The surface covered by this 63-residue minibinder is a mostly helical patch of charged, polar and nonpolar residues on the HPt (histidine-containing phosphotransfer) domain-containing protein of Salinibacter ruber. All structures and binding outcomes described here are computed predictions, and none comes from an assay.

Target: MSSSGTESPDSRGRLPSSGHLSSSLKRIKDAPVVHTDALRQQASDLGTDALDAPIVRQLVSSFLESSREAVPAVIEAVENNEWDDAAKAAHRIKGGAGHVGAEALAEAGRAIEHGIEEERFDRVRRVAKVLPKTLSNAESKLRETVGSLPK

Starting binder: MSREERELFELADQVRRRLKSGKGDGSHSRRSRDNLRKLLPFLIRMLEDNNYFDPEFFIFIRR

The two are predicted to dock like this:
Amino acid sequence: MSSSGTESPDSRGRLPSSGHLSSSLKRIKDAPVVHTDALRQQASDLGTDALDAPIVRQLVSSFLESSREAVPAVIEAVENNEWDDAAKAAHRIKGGAGHVGAEALAEAGRAIEHGIEEERFDRVRRVAKVLPKTLSNAESKLRETVGSLPK
Amino acid sequence: MSREERELFELADQVRRRLKSGKGDGSHSRRSRDNLRKLLPFLIRMLEDNNYFDPEFFIFIRR
Repeated sequence: MSSSGTESPDSRGRLPSSGHLSSSLKRIKDAPVVHTDALRQQASDLGTDALDAPIVRQLVSSFLESSREAVPAVIEAVENNEWDDAAKAAHRIKGGAGHVGAEALAEAGRAIEHGIEEERFDRVRRVAKVLPKTLSNAESKLRETVGSLPK
Repeated sequence: MSREERELFELADQVRRRLKSGKGDGSHSRRSRDNLRKLLPFLIRMLEDNNYFDPEFFIFIRR
């Protein structure tokens, strides 16, 4: 019954019955893949104005390594209904992404963590499905921004 | 030890040393110190979670 059809309000947004779900995915879609000003501030806190400085590249490389392990961990935990494990891995994604300005990925981690807390497991599953692409987008943009990284 | 492990240790050590230096008393420096205080535990957790805390390398981070 999801296609019961309604008038022109649909042209600007989602059907009212699915507002929460579109709100979470919309926030992820609308967030910057990488907020460059945030990353530049992190570099400044580490003592450099250069986004390609070794210390910045080291931080980004460490974040990517952590996320490549945490994203599959979230997906596996969600598939197995292991919600505490999923929330823990999502928390790591949120924290790490925040440190490098990967705001779309940070929002995805937040949405999973909060969805588990609110017991909105269908939302959690839908967000988990976009995690691999969200990470891939962040990695591509970070590599473009900070330069060459280890494989 | 792998290069990645050594680099992560070095990053954590650099953040630790910036926190210990105590330089910068202004509000900008205080915000930067607060950020680094959040960053260091994250880095140490990454070392622990990825089993990077090899006993031979643990001493470098405790200096």

At the start, the binder's first helix sets Leu11, Gln14 and Arg18 against the target's Leu46, Ile55, Gln58 and Leu59. Its second helix runs from the target's Asp45, past His99, to Ser66 and Arg92. This design is the current lead until a variant improves on it.

In trial 1, the F42Y+M46E+D49H variant should bind much less tightly than the current lead. It has no reliable pose. Before mutation, Phe42 lies against the target's Gly96 and His99, Met46 against Ser62 and Ser66, and Asp49 forms a salt bridge with Arg92. All three change together, so none can be blamed alone.

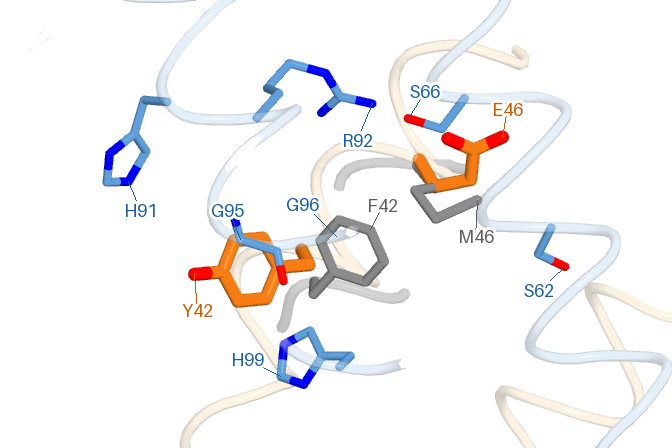
F42Y and M46E overlaid on the earlier pose near target Ser66, Arg92 and His99, with old side chains gray, new ones orange and target residues blue. Throughout, dashed lines are the polar contacts of just the one model drawn; a bond that most other predictions lack is treated as absent in the text.

If R18G is made in trial 2, binding is likely to be far poorer. Arg18 packs against the target's Leu46 and hydrogen-bonds to its backbone. Glycine has no side chain to do either and tends to destabilize helices, which may explain why no dependable pose emerges.

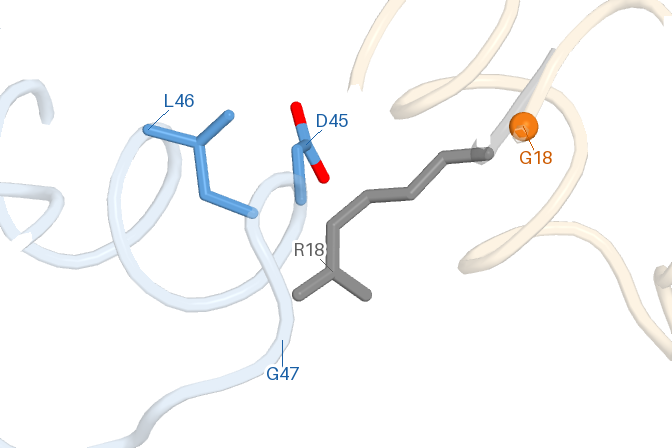
R18G overlaid on the earlier pose beside target Asp45, Leu46 and Gly47.

Trial 3 assesses M46A, and the variant is predicted to bind far less strongly. Its placement is uncertain. Alanine is presumably too short to cover the target's Ser62 and Ser66 as methionine does, and it offers no polar interaction in exchange.

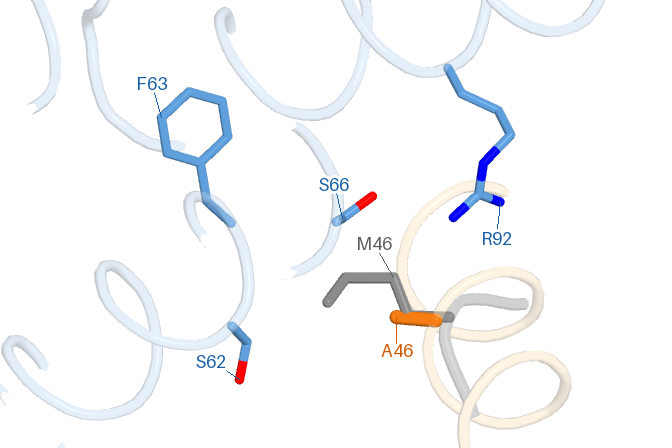
M46A overlaid on the earlier pose near target Ser62, Ser66 and Arg92.

Following R31P+S32T+Y52W in trial 4, the modelled complex is much less stable. The binder's Ser32 hydrogen-bonds to the target's Asp45, while Tyr52 only grazes Glu65 and Arg31 makes no lasting contact. The variant has no clear pose. Proline could disrupt the second helix, but its effect is not isolated.

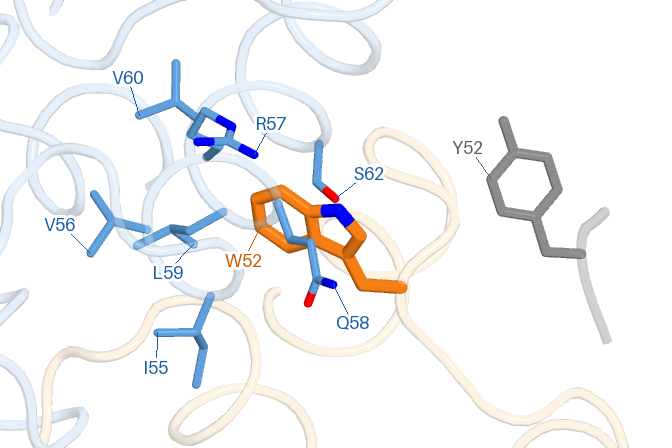
Y52W overlaid on the earlier pose near target Ile55, Gln58, Leu59 and Ser62.

The S32H+L36K variant of trial 5 should bind much less tightly. Both original residues meet the target's Asp45, Ser32 through a hydrogen bond and Leu36 through packing. Lysine might seem suited to an acidic neighbor, yet the variant cannot be placed reliably, perhaps because the longer side chains fit this site poorly.

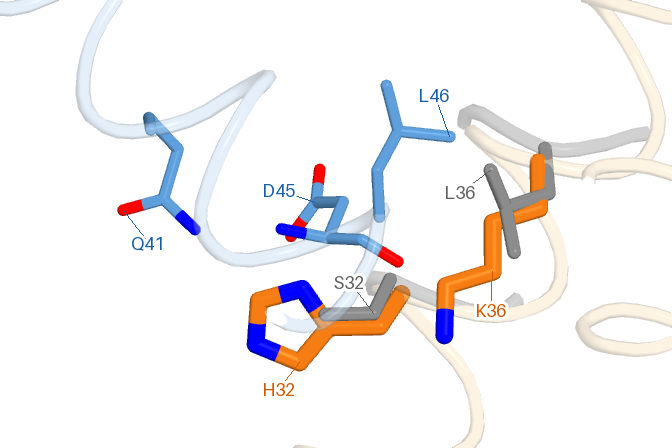
S32H and L36K overlaid on the earlier pose near target Gln41, Asp45 and Leu46.

With E10R+L36F in trial 6, binding is likely to be far poorer. Glu10 has no persistent target contact, so suspicion falls on the aromatic ring that replaces Leu36 against the target's Asp45. Without a trustworthy pose or a single mutation to compare, crowding remains conjecture.

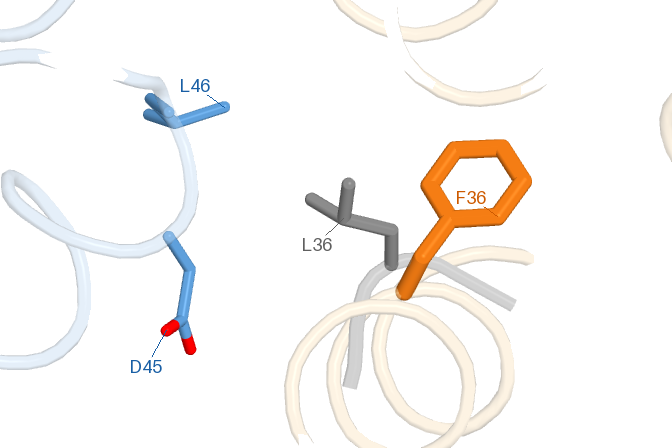
L36F overlaid on the earlier pose beside target Asp45 and Leu46.

Trial 7 assesses E4R+M46E+D49H, and the variant is predicted to bind more strongly. Glu4 only brushes the target's Glu65, whereas Arg4 packs against it and forms salt bridges with Glu65 and Glu69, despite lying near the like-charged Arg92. Glu46 gives up methionine's contact with Ser62 but hydrogen-bonds to Ser66 and pairs with Arg92. His49 still packs against Arg92, without aspartate's salt bridge, and the binder's Asn35 loses its hydrogen bond to Gln42. Better charge matching plausibly accounts for the gain, and all three mutations enter the current lead.

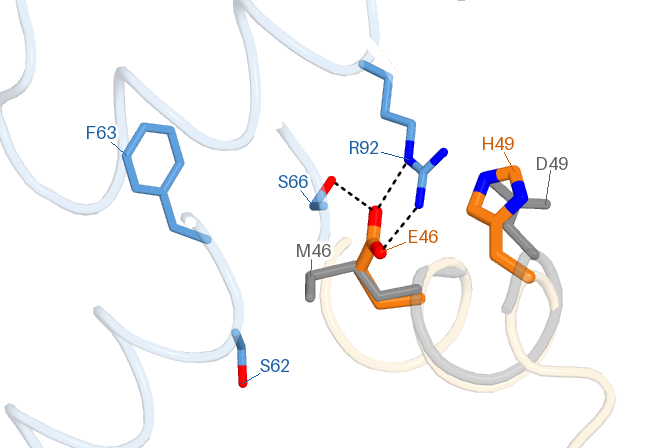
M46E and D49H near target Ser62, Ser66 and Arg92.

Following N35D+E46K in trial 8, the computed complex is much less stable. No convincing pose is found. Asp35 would put a negative charge where asparagine hydrogen-bonds to the target's Asp45, and Lys46 a positive charge where glutamate pairs with Arg92. Either repulsion could be responsible.

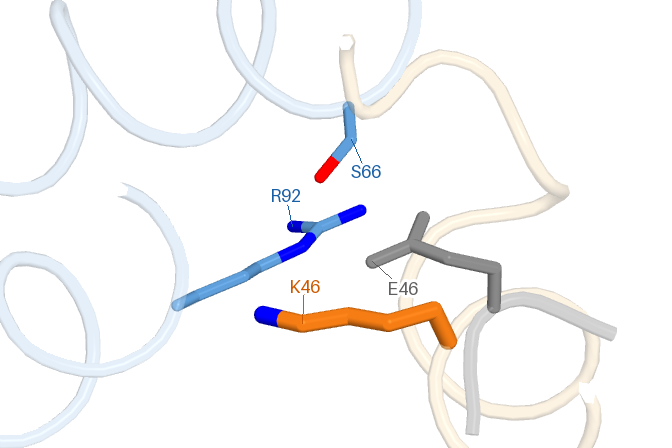
E46K overlaid on the earlier pose near target Ser66 and Arg92.

In trial 9, the L43W variant should bind far less tightly. Leu43, in the second helix, makes only marginal contact with the target's Leu59. Tryptophan leaves the pose unresolved, suggesting too little room for its large ring, either at the interface or within the binder.

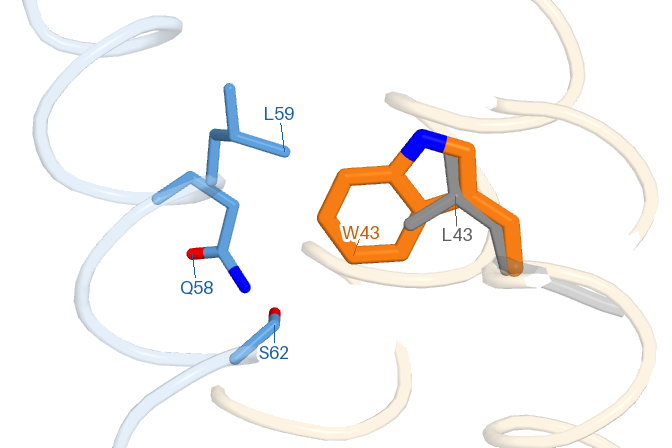
L43W near target Gln58, Leu59 and Ser62.

If F42Y is made in trial 10, binding is likely to be better. Tyrosine keeps phenylalanine's packing against the target's Gly96 and His99 and extends it to Gly95. Glycines leave the helix backbone exposed, which probably suits a flat ring. The mutation joins the current lead, which now differs from the much weaker variant of trial 1 only by E4R. Arg4 therefore makes the difference in that setting.

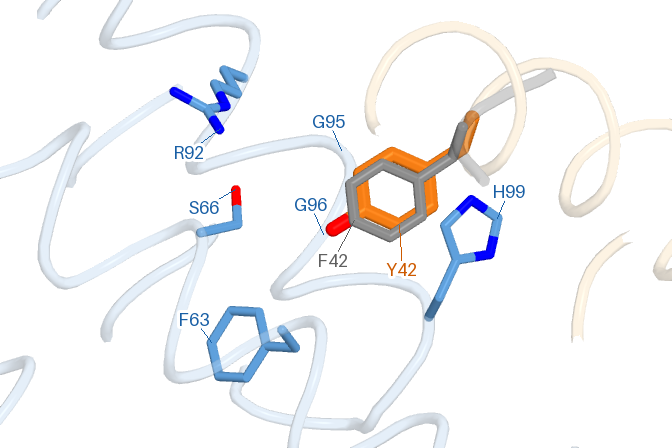
F42Y near target Gly95, Gly96 and His99.

Trial 11 assesses L8T+L11D+Y42A, and the variant is expected to bind far less strongly. Leu8 scarcely reaches the target's Ser62, but Leu11 rests on the nonpolar Ile55 and Leu59, and Tyr42 covers Gly95, Gly96 and His99. Placing a charge on the former patch and stripping the ring from the latter could each explain the lack of a settled pose.

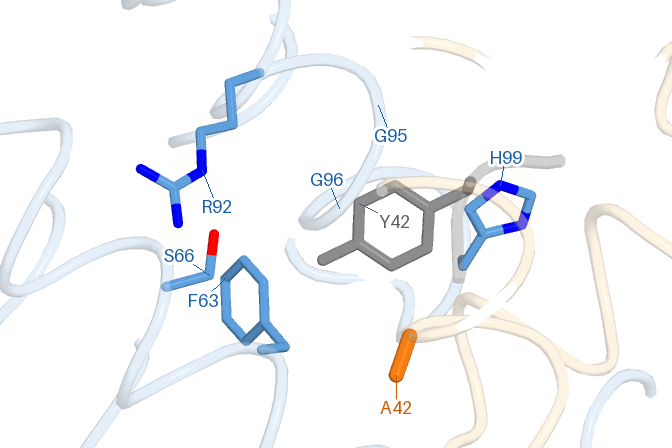
Y42A overlaid on the earlier pose near target Gly95, Gly96 and His99.

Following S32T in trial 12, the modelled complex is more stable. Threonine keeps serine's hydrogen bond to the target's Asp45 and adds packing against it, presumably through its extra methyl group. The binder's Arg18 shifts its backbone hydrogen bond from Leu46 to Asp45, and Asn35 regains its bond to Gln42. Thr32 is carried forward. The result of trial 4 may thus reflect its other mutations or the earlier background.

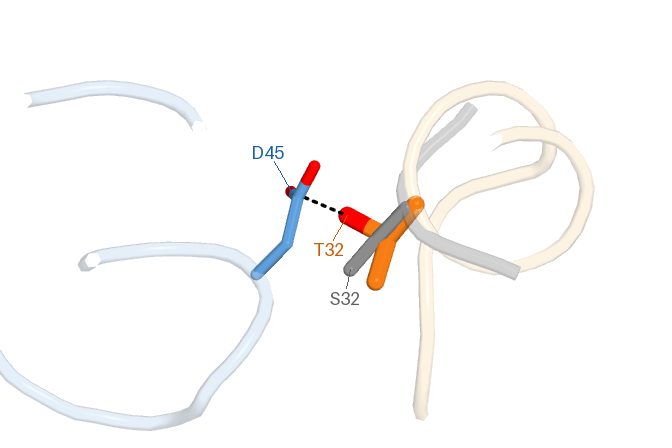
S32T beside target Asp45.

The R33V variant of trial 13 should bind much less tightly. Arg33 has no steady contact with the target, so contacts do not explain why the variant lacks a reliable pose. Valine's low helix propensity is one possible cause.

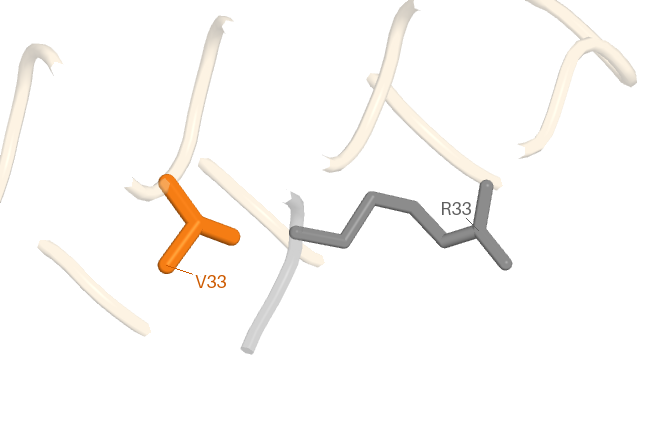
R33V, with no target residue close enough to be drawn.

If L11H is made in trial 14, binding is likely to be far poorer. Leucine's packing against the target's Ile55 and Leu59 gives way to an undetermined pose. The more polar, rigid histidine appears ill suited to this patch, in keeping with the result for the Asp11 variant in trial 11.

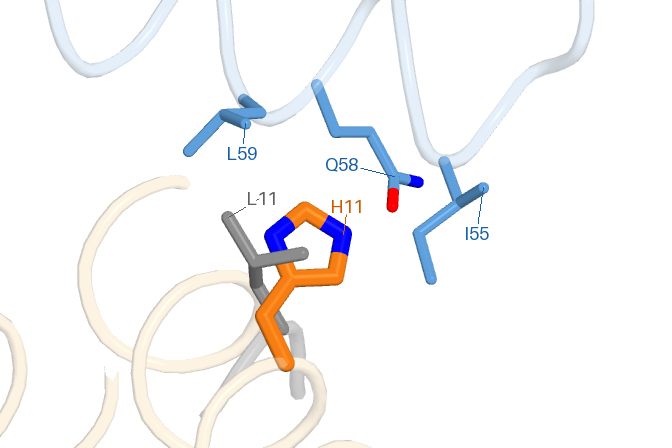
L11H overlaid on the earlier pose near target Ile55, Gln58 and Leu59.

Trial 15 assesses I59R, and the variant is predicted to bind about as strongly as the current lead. Neither isoleucine nor arginine at this position in the binder's third helix engages the target consistently. The current lead keeps Ile59.

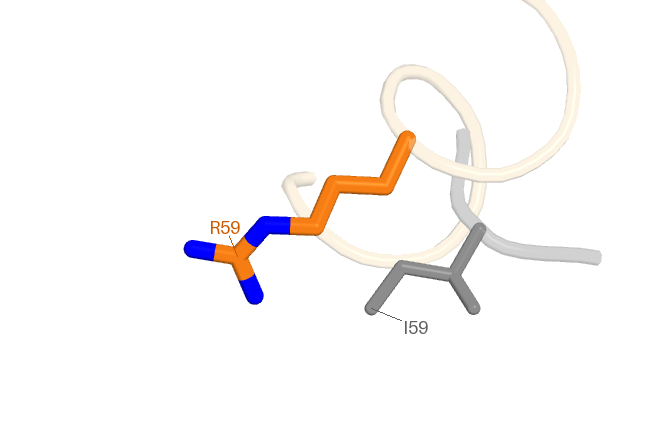
I59R, with no target residue within drawing range.

Following E7D+K20R+R31A in trial 16, the computed complex is much less stable. None of the original residues holds a target contact, and of the replacements only Asp7 comes near, skimming Gln58. Elsewhere, the binder's Arg3 loses a salt bridge to Glu65 and Asn35 stops packing against Asp45. These indirect losses may contribute, but cannot be assigned to any one mutation.

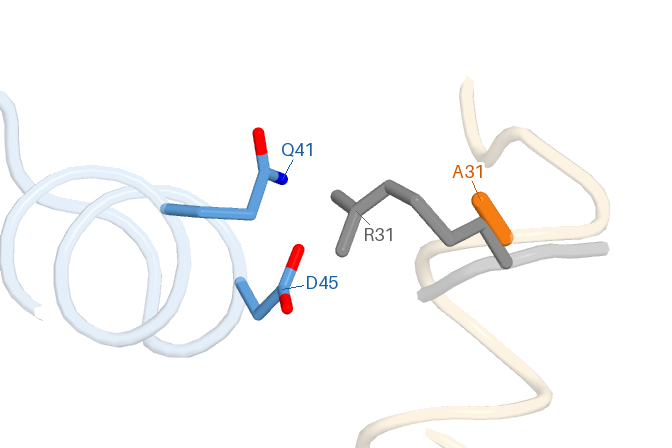
R31A near target Gln41 and Asp45.

In trial 17, the G22V+R63A variant should bind more tightly. Both positions lie outside the binder's helices and make no sustained target contact before or after. The binder's Leu11 gains packing against Gln58 and Arg18 against Gly47, while Asn35 loses its bond to Gln42. A small shift in the binder's shape or placement may underlie the gain, and both mutations are kept.

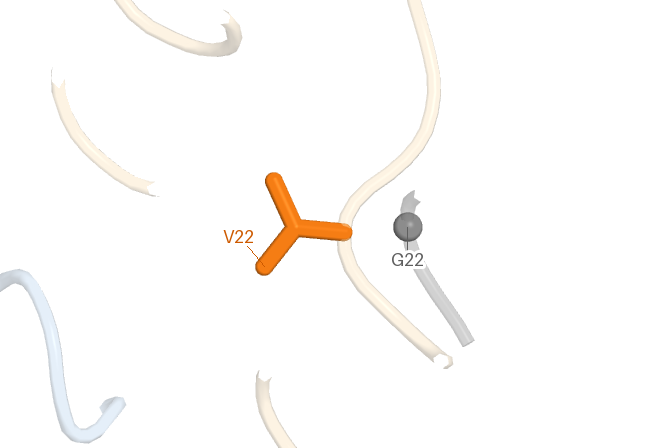
G22V, with no target residue near enough to be shown.

The best design overall carries E4R+G22V+S32T+F42Y+M46E+D49H+R63A. It is predicted to bind far better than the starting design, and its interface is modelled with confidence.

Final binder: MSRRERELFELADQVRRRLKSVKGDGSHSRRTRDNLRKLLPYLIRELEHNNYFDPEFFIFIRA

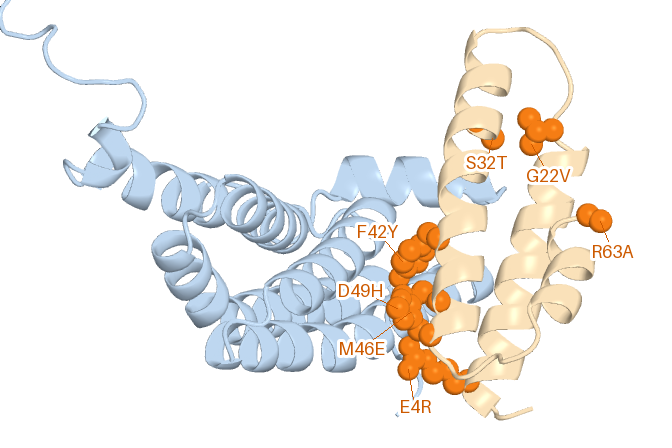
The whole final complex, with the target pale blue, the binder pale orange and side chains that differ from the start as orange spheres.

The predictions favor a binder that matches the target's charges, with Arg4 facing Glu65 and Glu69, and Glu46 bridging Arg92 and Ser66 while His49 packs alongside. Around the target's Asp45, they favor compact, neutral hydrogen-bonding residues at binder positions 32 and 35, leucine at 36, and the long Arg18 reaching the backbone. The nonpolar Ile55 and Leu59 call for an aliphatic residue such as Leu11, and the surface of Gly95, Gly96 and His99 for a ring at position 42, preferably tyrosine in the final setting.

The predictions disfavor polar residues at binder position 11, truncation at 18 or 46, and tryptophan at 43. Less certainly, since they appear only in combinations, they disfavor like charges facing Asp45 or Arg92, larger side chains at 36 and loss of the ring at 42. Positions away from the target also need care, as R33V alone sharply lowers predicted binding.